# A minibinder meets a META domain

## The site

Let's begin with a proline. It sits in a loop of our target, a META domain-containing protein from Marinigracilibium pacificum, and our 70-residue starting binder gathers tryptophan and alanine side chains around its ring.

Here is the target: MKYTWRLNKIHMSEVNDASSFERIPNISFEKDGWFHGNTGCNIFKGKYKSEGNNLVFELLPITKKECPGRGENDLILSLGKTTNYRIENDLLILSNKEGDLLTYTTGK

And the starting binder: NKIEREYKNVVKLALEYIKENGLSDEIAKEFLKMVIRSFEIMVERGDEYDEEEWKEAFKNWYMIIKARLN

The two are predicted to dock like this:
Amino acid sequence: MKYTWRLNKIHMSEVNDASSFERIPNISFEKDGWFHGNTGCNIFKGKYKSEGNNLVFELLPITKKECPGRGENDLILSLGKTTNYRIENDLLILSNKEGDLLTYTTGK
Amino acid sequence: NKIEREYKNVVKLALEYIKENGLSDEIAKEFLKMVIRSFEIMVERGDEYDEEEWKEAFKNWYMIIKARLN
């Protein structure tokens, strides 16, 4: 069953709450290695590769609407830097060798 | 031949971006790989080509590749 994951934290940013975005960003993983999501404004999508705890995103172009709020670049950069994931207590934590990058929570 | 025209255009724009922004040979190589892979994914998914979306995407991919190679 597919979950929609809602952004909780961008670890590289001093801004740690969803108020930096007009709407809470989310990400969903589809069958056959596709994913899609949004920044609360712009849409991103692509393929993901996963083996064990490794996770890498291969992005398609992101829509380019002008959006109120901040943090979109940090979110996109964090996705691009991701090499690993783990799930702890309904949190999806995306990371690389330097540390944690993004934390998502279940959206239902 | 629509896909061939779109591919040629994307490659042309990527080469222009490399030149205009002075990407080093190492970064430019990885940048082009990412552009070509993303185009293959677009075709596989059946998405429509949008030139302006690709121009903006180059900025994101350059940012990501710089972070990966450091």

Binder helix 2 lies against the target's strands, around W34, K47 and E58. Helix 3 covers that proline, P61, and reaches the target's helical residues I76 to K81.

Every structure and outcome here comes from a computer prediction, with no experiment behind it. We compare each mutant with the parent, the best design so far, and carry its replacements forward only if it does better.

## Strand charges and the face of helix 3

We start with R37A, E44Q and A57L, which together sharply lower predicted binding. In the parent, binder R37 and E44 form salt bridges with target E58 and K47, while A57 rests on the proline. The mutant cannot be placed reliably, and we cannot single out a culprit.

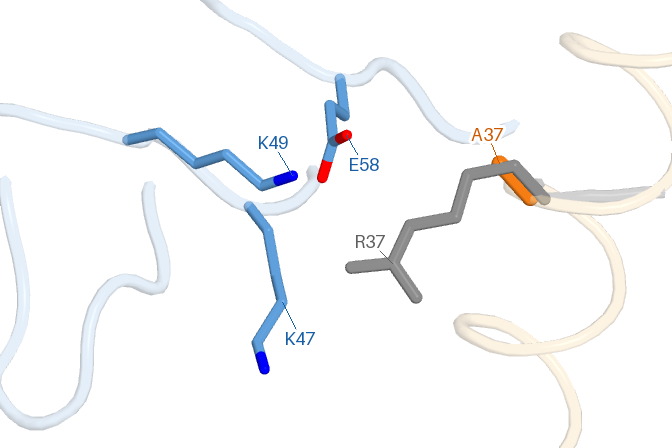
R37A overlaid on the parent's pose, with the old side chain gray, the new one orange, and target K47, K49 and E58 blue. These views use one predicted model apiece and draw its polar contacts as dashes; the text goes by what most predictions agree on, which may be fewer bonds.

Now take R45V, E52N and E53L: the modelled hold is looser. Valine keeps the arginine's contact with target W34. On helix 3, position 52 gives up a faint touch on target K64 while L53 settles against it, and elsewhere binder I41 leaves target E58. Removing acids near a lysine may contribute.

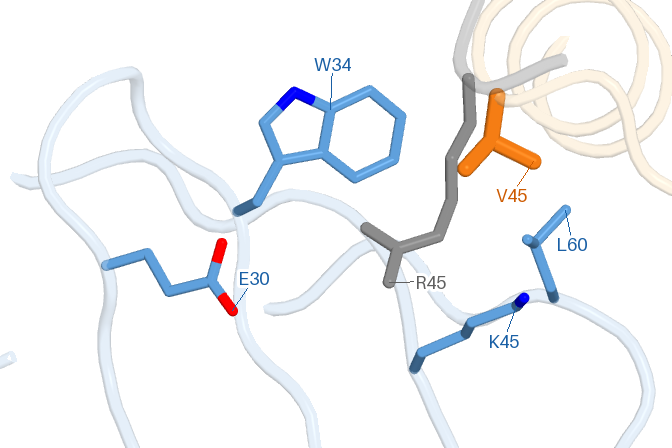
R45V beside target E30, W34, K45 and L60.

With M63R, predicted binding stays about where it was. Arginine leans on target L77 as methionine does, presumably using the hydrocarbon part of its side chain.

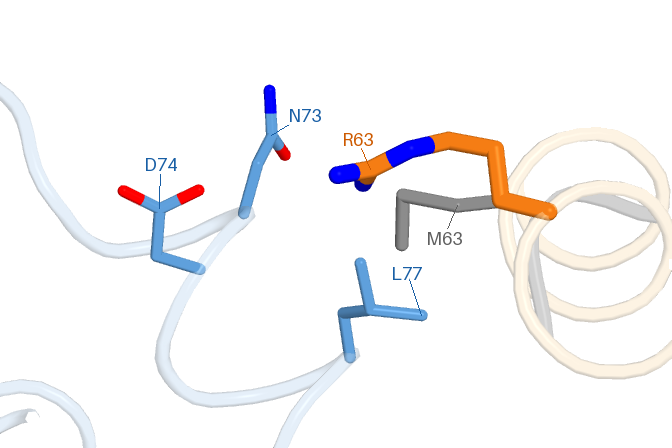
M63R with target N73, D74 and L77.

The mutant carrying A57I and A67S is expected to bind far more weakly than the parent. These positions keep their target partners, P61 and K81. But binder W54 and W61 come off the proline, and binder S38 loses its hydrogen bond to the target's L59 backbone. Perhaps isoleucine wedges the surfaces apart, though we cannot exclude the serine.

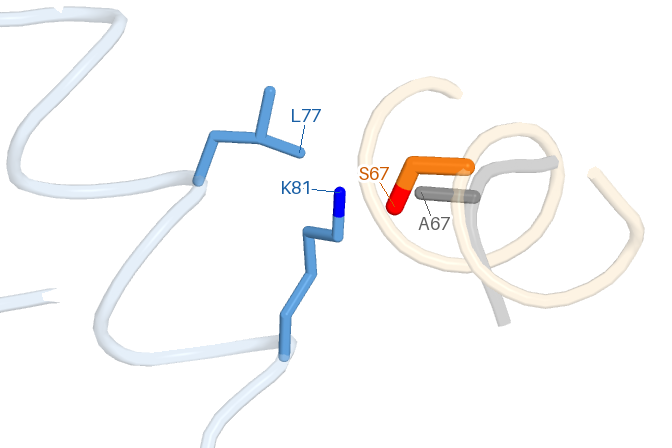
A67S beside target L77 and K81.

The calculation places E44L with M63L far below the parent, with no dependable bound arrangement. Leucine might plausibly suit target L77 at position 63, but at 44 it cannot form the salt bridge to target K47.

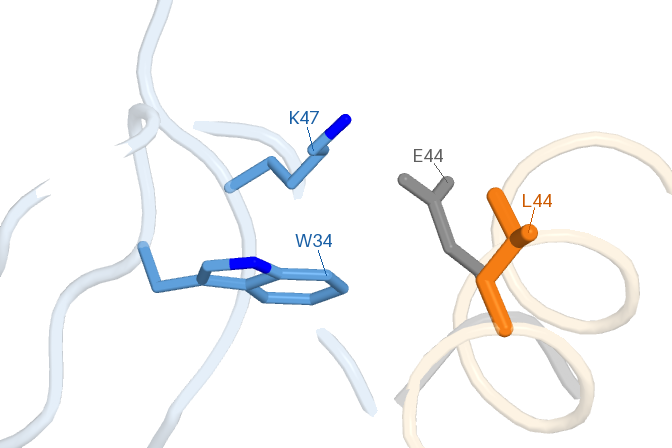
E44L overlaid on the parent's pose, near target W34 and K47.

Here I41K, M63Y and I64A greatly lower predicted binding. Binder I41 nestles among target W34, K47, E58 and L60, while M63 and I64 cover target L77. The mutant's placement is uncertain, but burying a charge in one patch and shrinking a side chain in the other could both be costly.

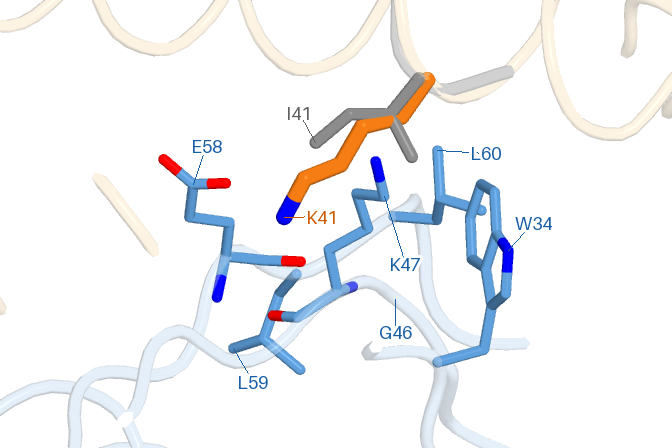
I41K overlaid on the parent's pose, among target W34, K47, E58 and L60.

## The target's backbone and the proline loop

Our next replacement is R68Y, and the computed hold is far looser. This arginine, near the end of helix 3, hydrogen-bonds to the backbone of target G80. With tyrosine, no convincing complex emerges, suggesting that a rigid ring cannot reproduce arginine's flexible reach.

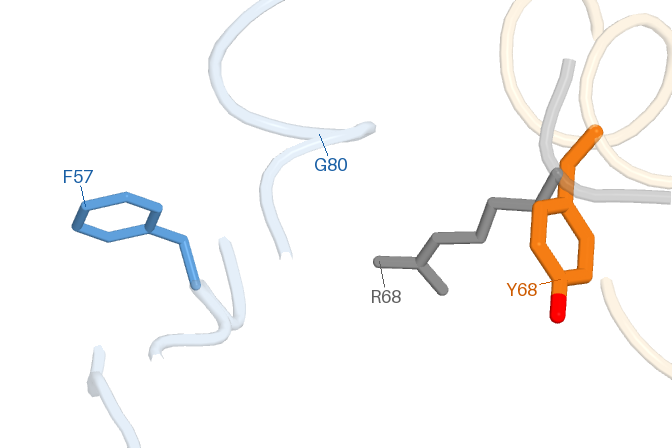
R68Y overlaid on the parent's pose, near target F57 and G80.

With E53G, predicted binding goes down. The glutamate only grazes the target loop from P61 to K64, and glycine still grazes P61, so contacts explain little. Glycine may weaken the helix, or the negative charge may matter at a distance.

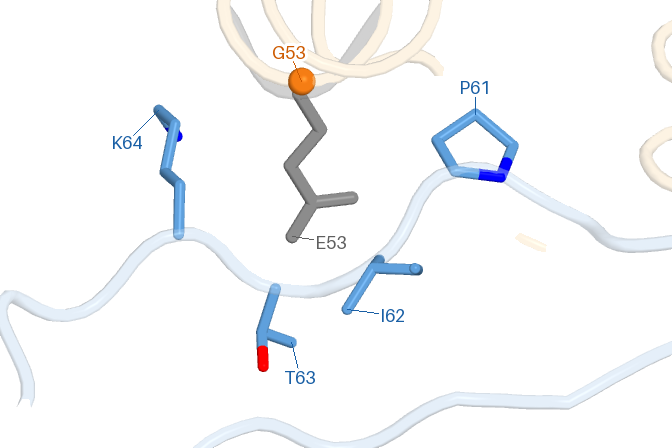
E53G beside target P61, I62, T63 and K64.

The W61Y mutant is expected to bind more strongly than the parent. The binder's tryptophan lies against target P61; tyrosine instead hydrogen-bonds to the backbone of target L59. A smaller ring tipped with a hydroxyl seems well suited to this exposed backbone. This mutant becomes our parent.

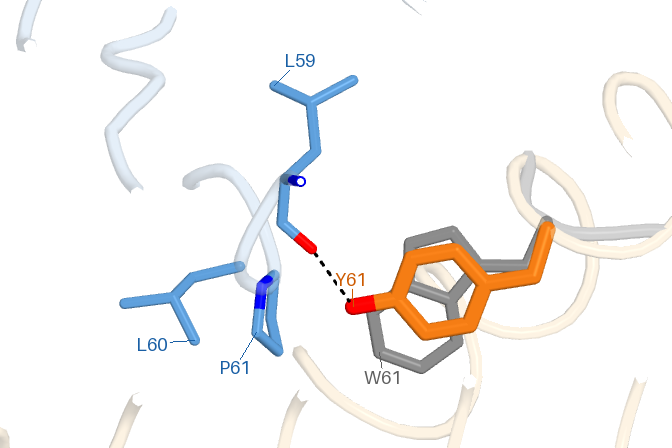
W61Y with target L59, L60 and P61.

Modelling puts the combination S38Q, E53K and Y61H far below that parent, and leaves its position unresolved. Binder S38 and Y61 both bond to the target's L59 backbone, and their replacements have different reaches. The charge at 53 also reverses, so any of these could be responsible.

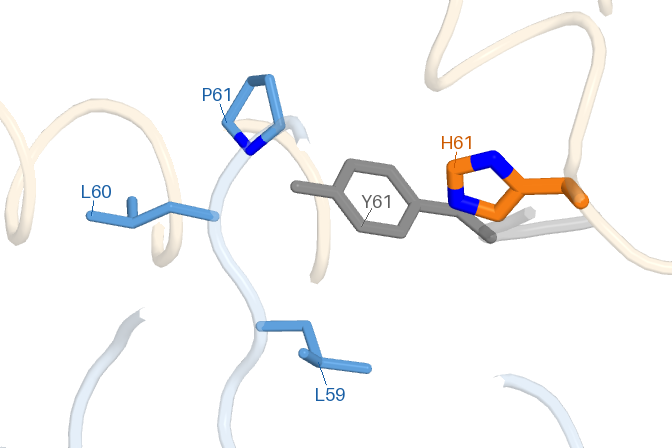
Y61H overlaid on the parent's pose, near target L59, L60 and P61.

## Polar side chains around the interface

Here E56S keeps predicted binding roughly steady. Serine, on helix 3, still touches target K64 but gives up the salt bridge. That pairing appears dispensable, perhaps because water competes for it.

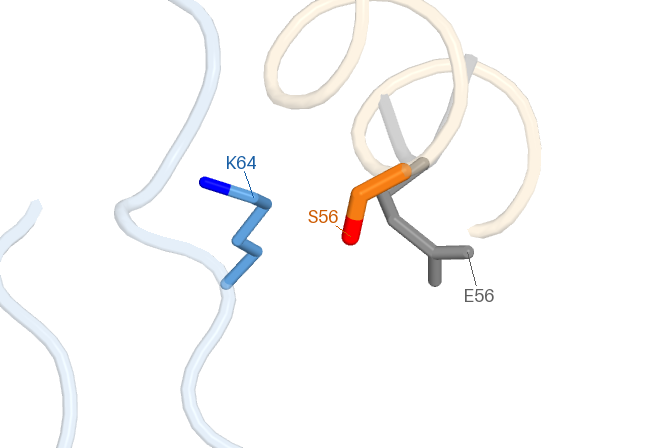
E56S beside target K64.

Pair M63Y with R68Q, and the modelled hold is much looser. Tyrosine only skims target L77, and the shorter glutamine loses the hydrogen bond to target G80. This agrees with R68Y, although here the two effects are entangled.

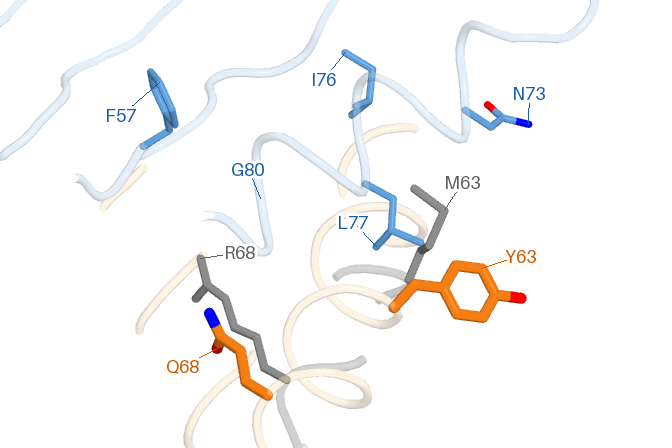
M63Y and R68Q with target F57, N73, I76, L77 and G80.

What happens with M63K and A67Q? Predicted binding falls. Glutamine adds contact with target L77 and a hydrogen bond to K81, but lysine merely brushes target N73 and L77. The lost packing may outweigh the gain; a new hydrogen bond guarantees nothing.

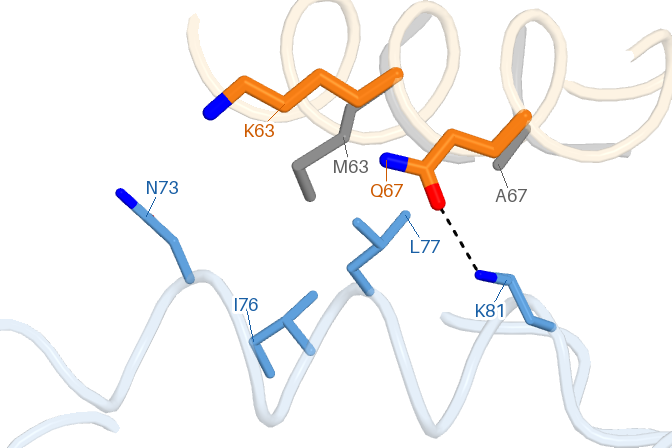
A67Q and M63K with target N73, I76, L77 and K81.

We expect the E53R mutant to bind far more weakly than the parent, and it yields no trustworthy complex. The glutamate's light contacts with target P61, I62 and T63 hardly account for that. Repulsion from nearby target lysines is plausible, since every mutant lacking this acid fares worse.

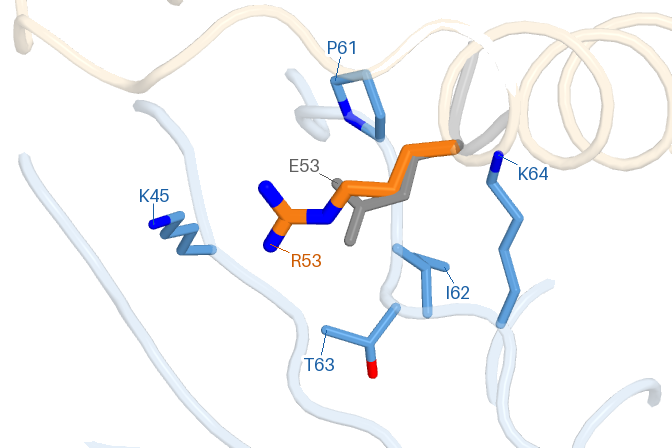
E53R with target K45 and the loop from P61 to K64.

The prediction ranks E44I far below the parent. Glutamate lies against target W34 and pairs with K47; with isoleucine, the binder has no well-defined placement. This replacement isolates position 44 and, consistent with the glutamine and leucine mutants, suggests that its charge matters.

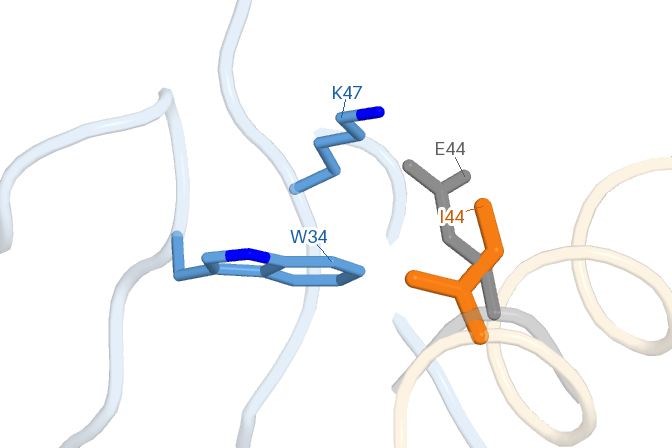
E44I overlaid on the parent's pose, near target W34 and K47.

## From the strand patch to the target helix

Here I41L, A57S and M63R raise predicted binding. Leucine keeps isoleucine's neighbors. Serine stays on target P61 and adds a hydrogen bond to the I62 backbone, while arginine spans target N73 and L77. Elsewhere, binder E53 closes onto target I62 and T63, and binder R45 pairs with target E30. The serine's bond is a tempting explanation, but nothing isolates it. All three replacements pass into the new parent.

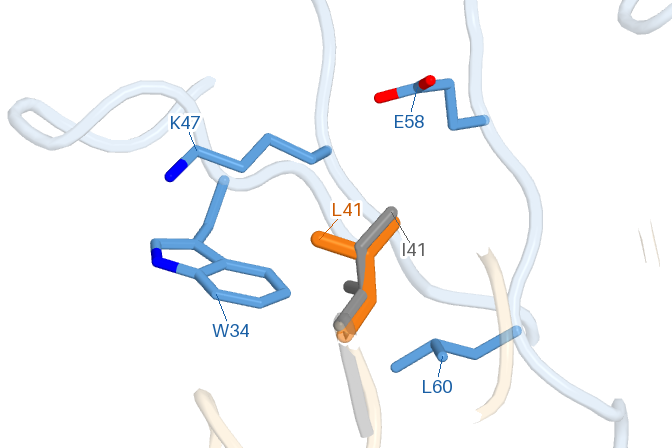
I41L among target W34, K47, E58 and L60.

Now combine E56S with N60Y: the computed hold is tighter. On helix 3, N60 contacts target I76. Tyrosine keeps that contact, extends to target I62 and N73, and hydrogen-bonds to E72 and N73. Meanwhile, S56 only grazes the loop, and the bridge from binder R45 to target E30 disappears, as does binder D47's contact with target K45. Since E56S alone changes little in an earlier parent, tyrosine is the likelier contributor, though it is never tested alone. We keep both.

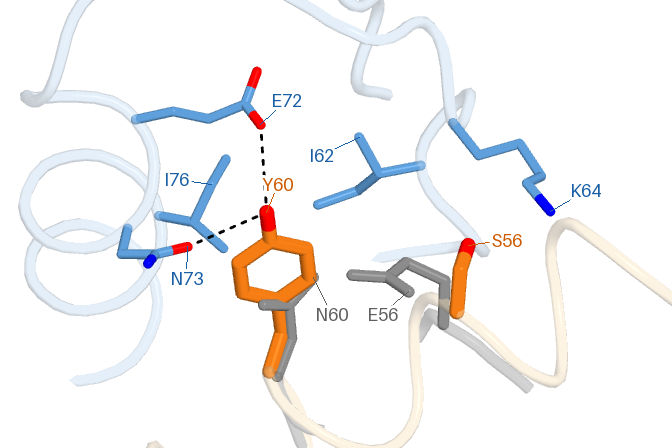
N60Y and E56S with target I62, K64, E72, N73 and I76.

## The whole interface

That mutant is our best overall. It carries I41L, E56S, A57S, N60Y, W61Y and M63R, and is predicted to bind far better than the starting design, with a confidently modelled interface.

Here is its sequence: NKIEREYKNVVKLALEYIKENGLSDEIAKEFLKMVIRSFELMVERGDEYDEEEWKSSFKYYYRIIKARLN

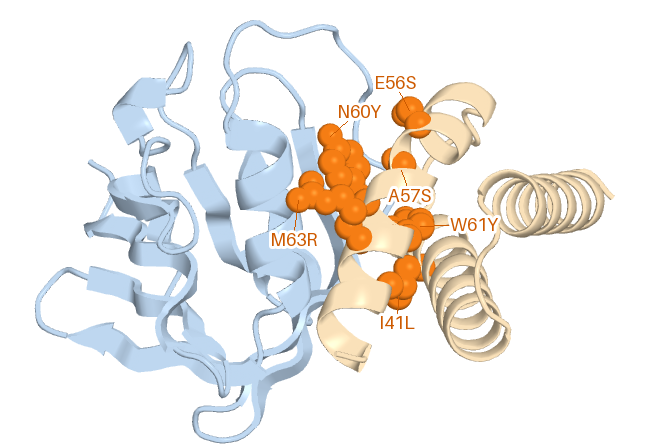
The final complex, with the target pale blue, the binder pale orange, and side chains that differ from the start as orange spheres.

So what does this target want? On binder helix 2, the predictions favor an aliphatic residue at 41 against target W34 and L60, and glutamate at 44 facing K47. Binder R37 and S38 retain their polar links to target E58 and L59, though neither is tested alone.

On helix 3, they favor side chains that reach the target's backbone: tyrosine at 61 for L59, arginine at 68 for G80, and probably a small serine at 57 for I62. They also favor glutamate at 53 and, apparently, tyrosine at 60 spanning the target's loop and helix. Binder W54 and I64 supply nonpolar packing, while 56 accepts glutamate or serine and 63 accepts methionine or arginine.

The predictions argue against removing the acid at 44, putting glycine or a positive charge at 53, and trading away arginine at 68. More tentatively, because those replacements come in groups, they discourage a charge at 41 and bulk at 57, where the binder meets the proline.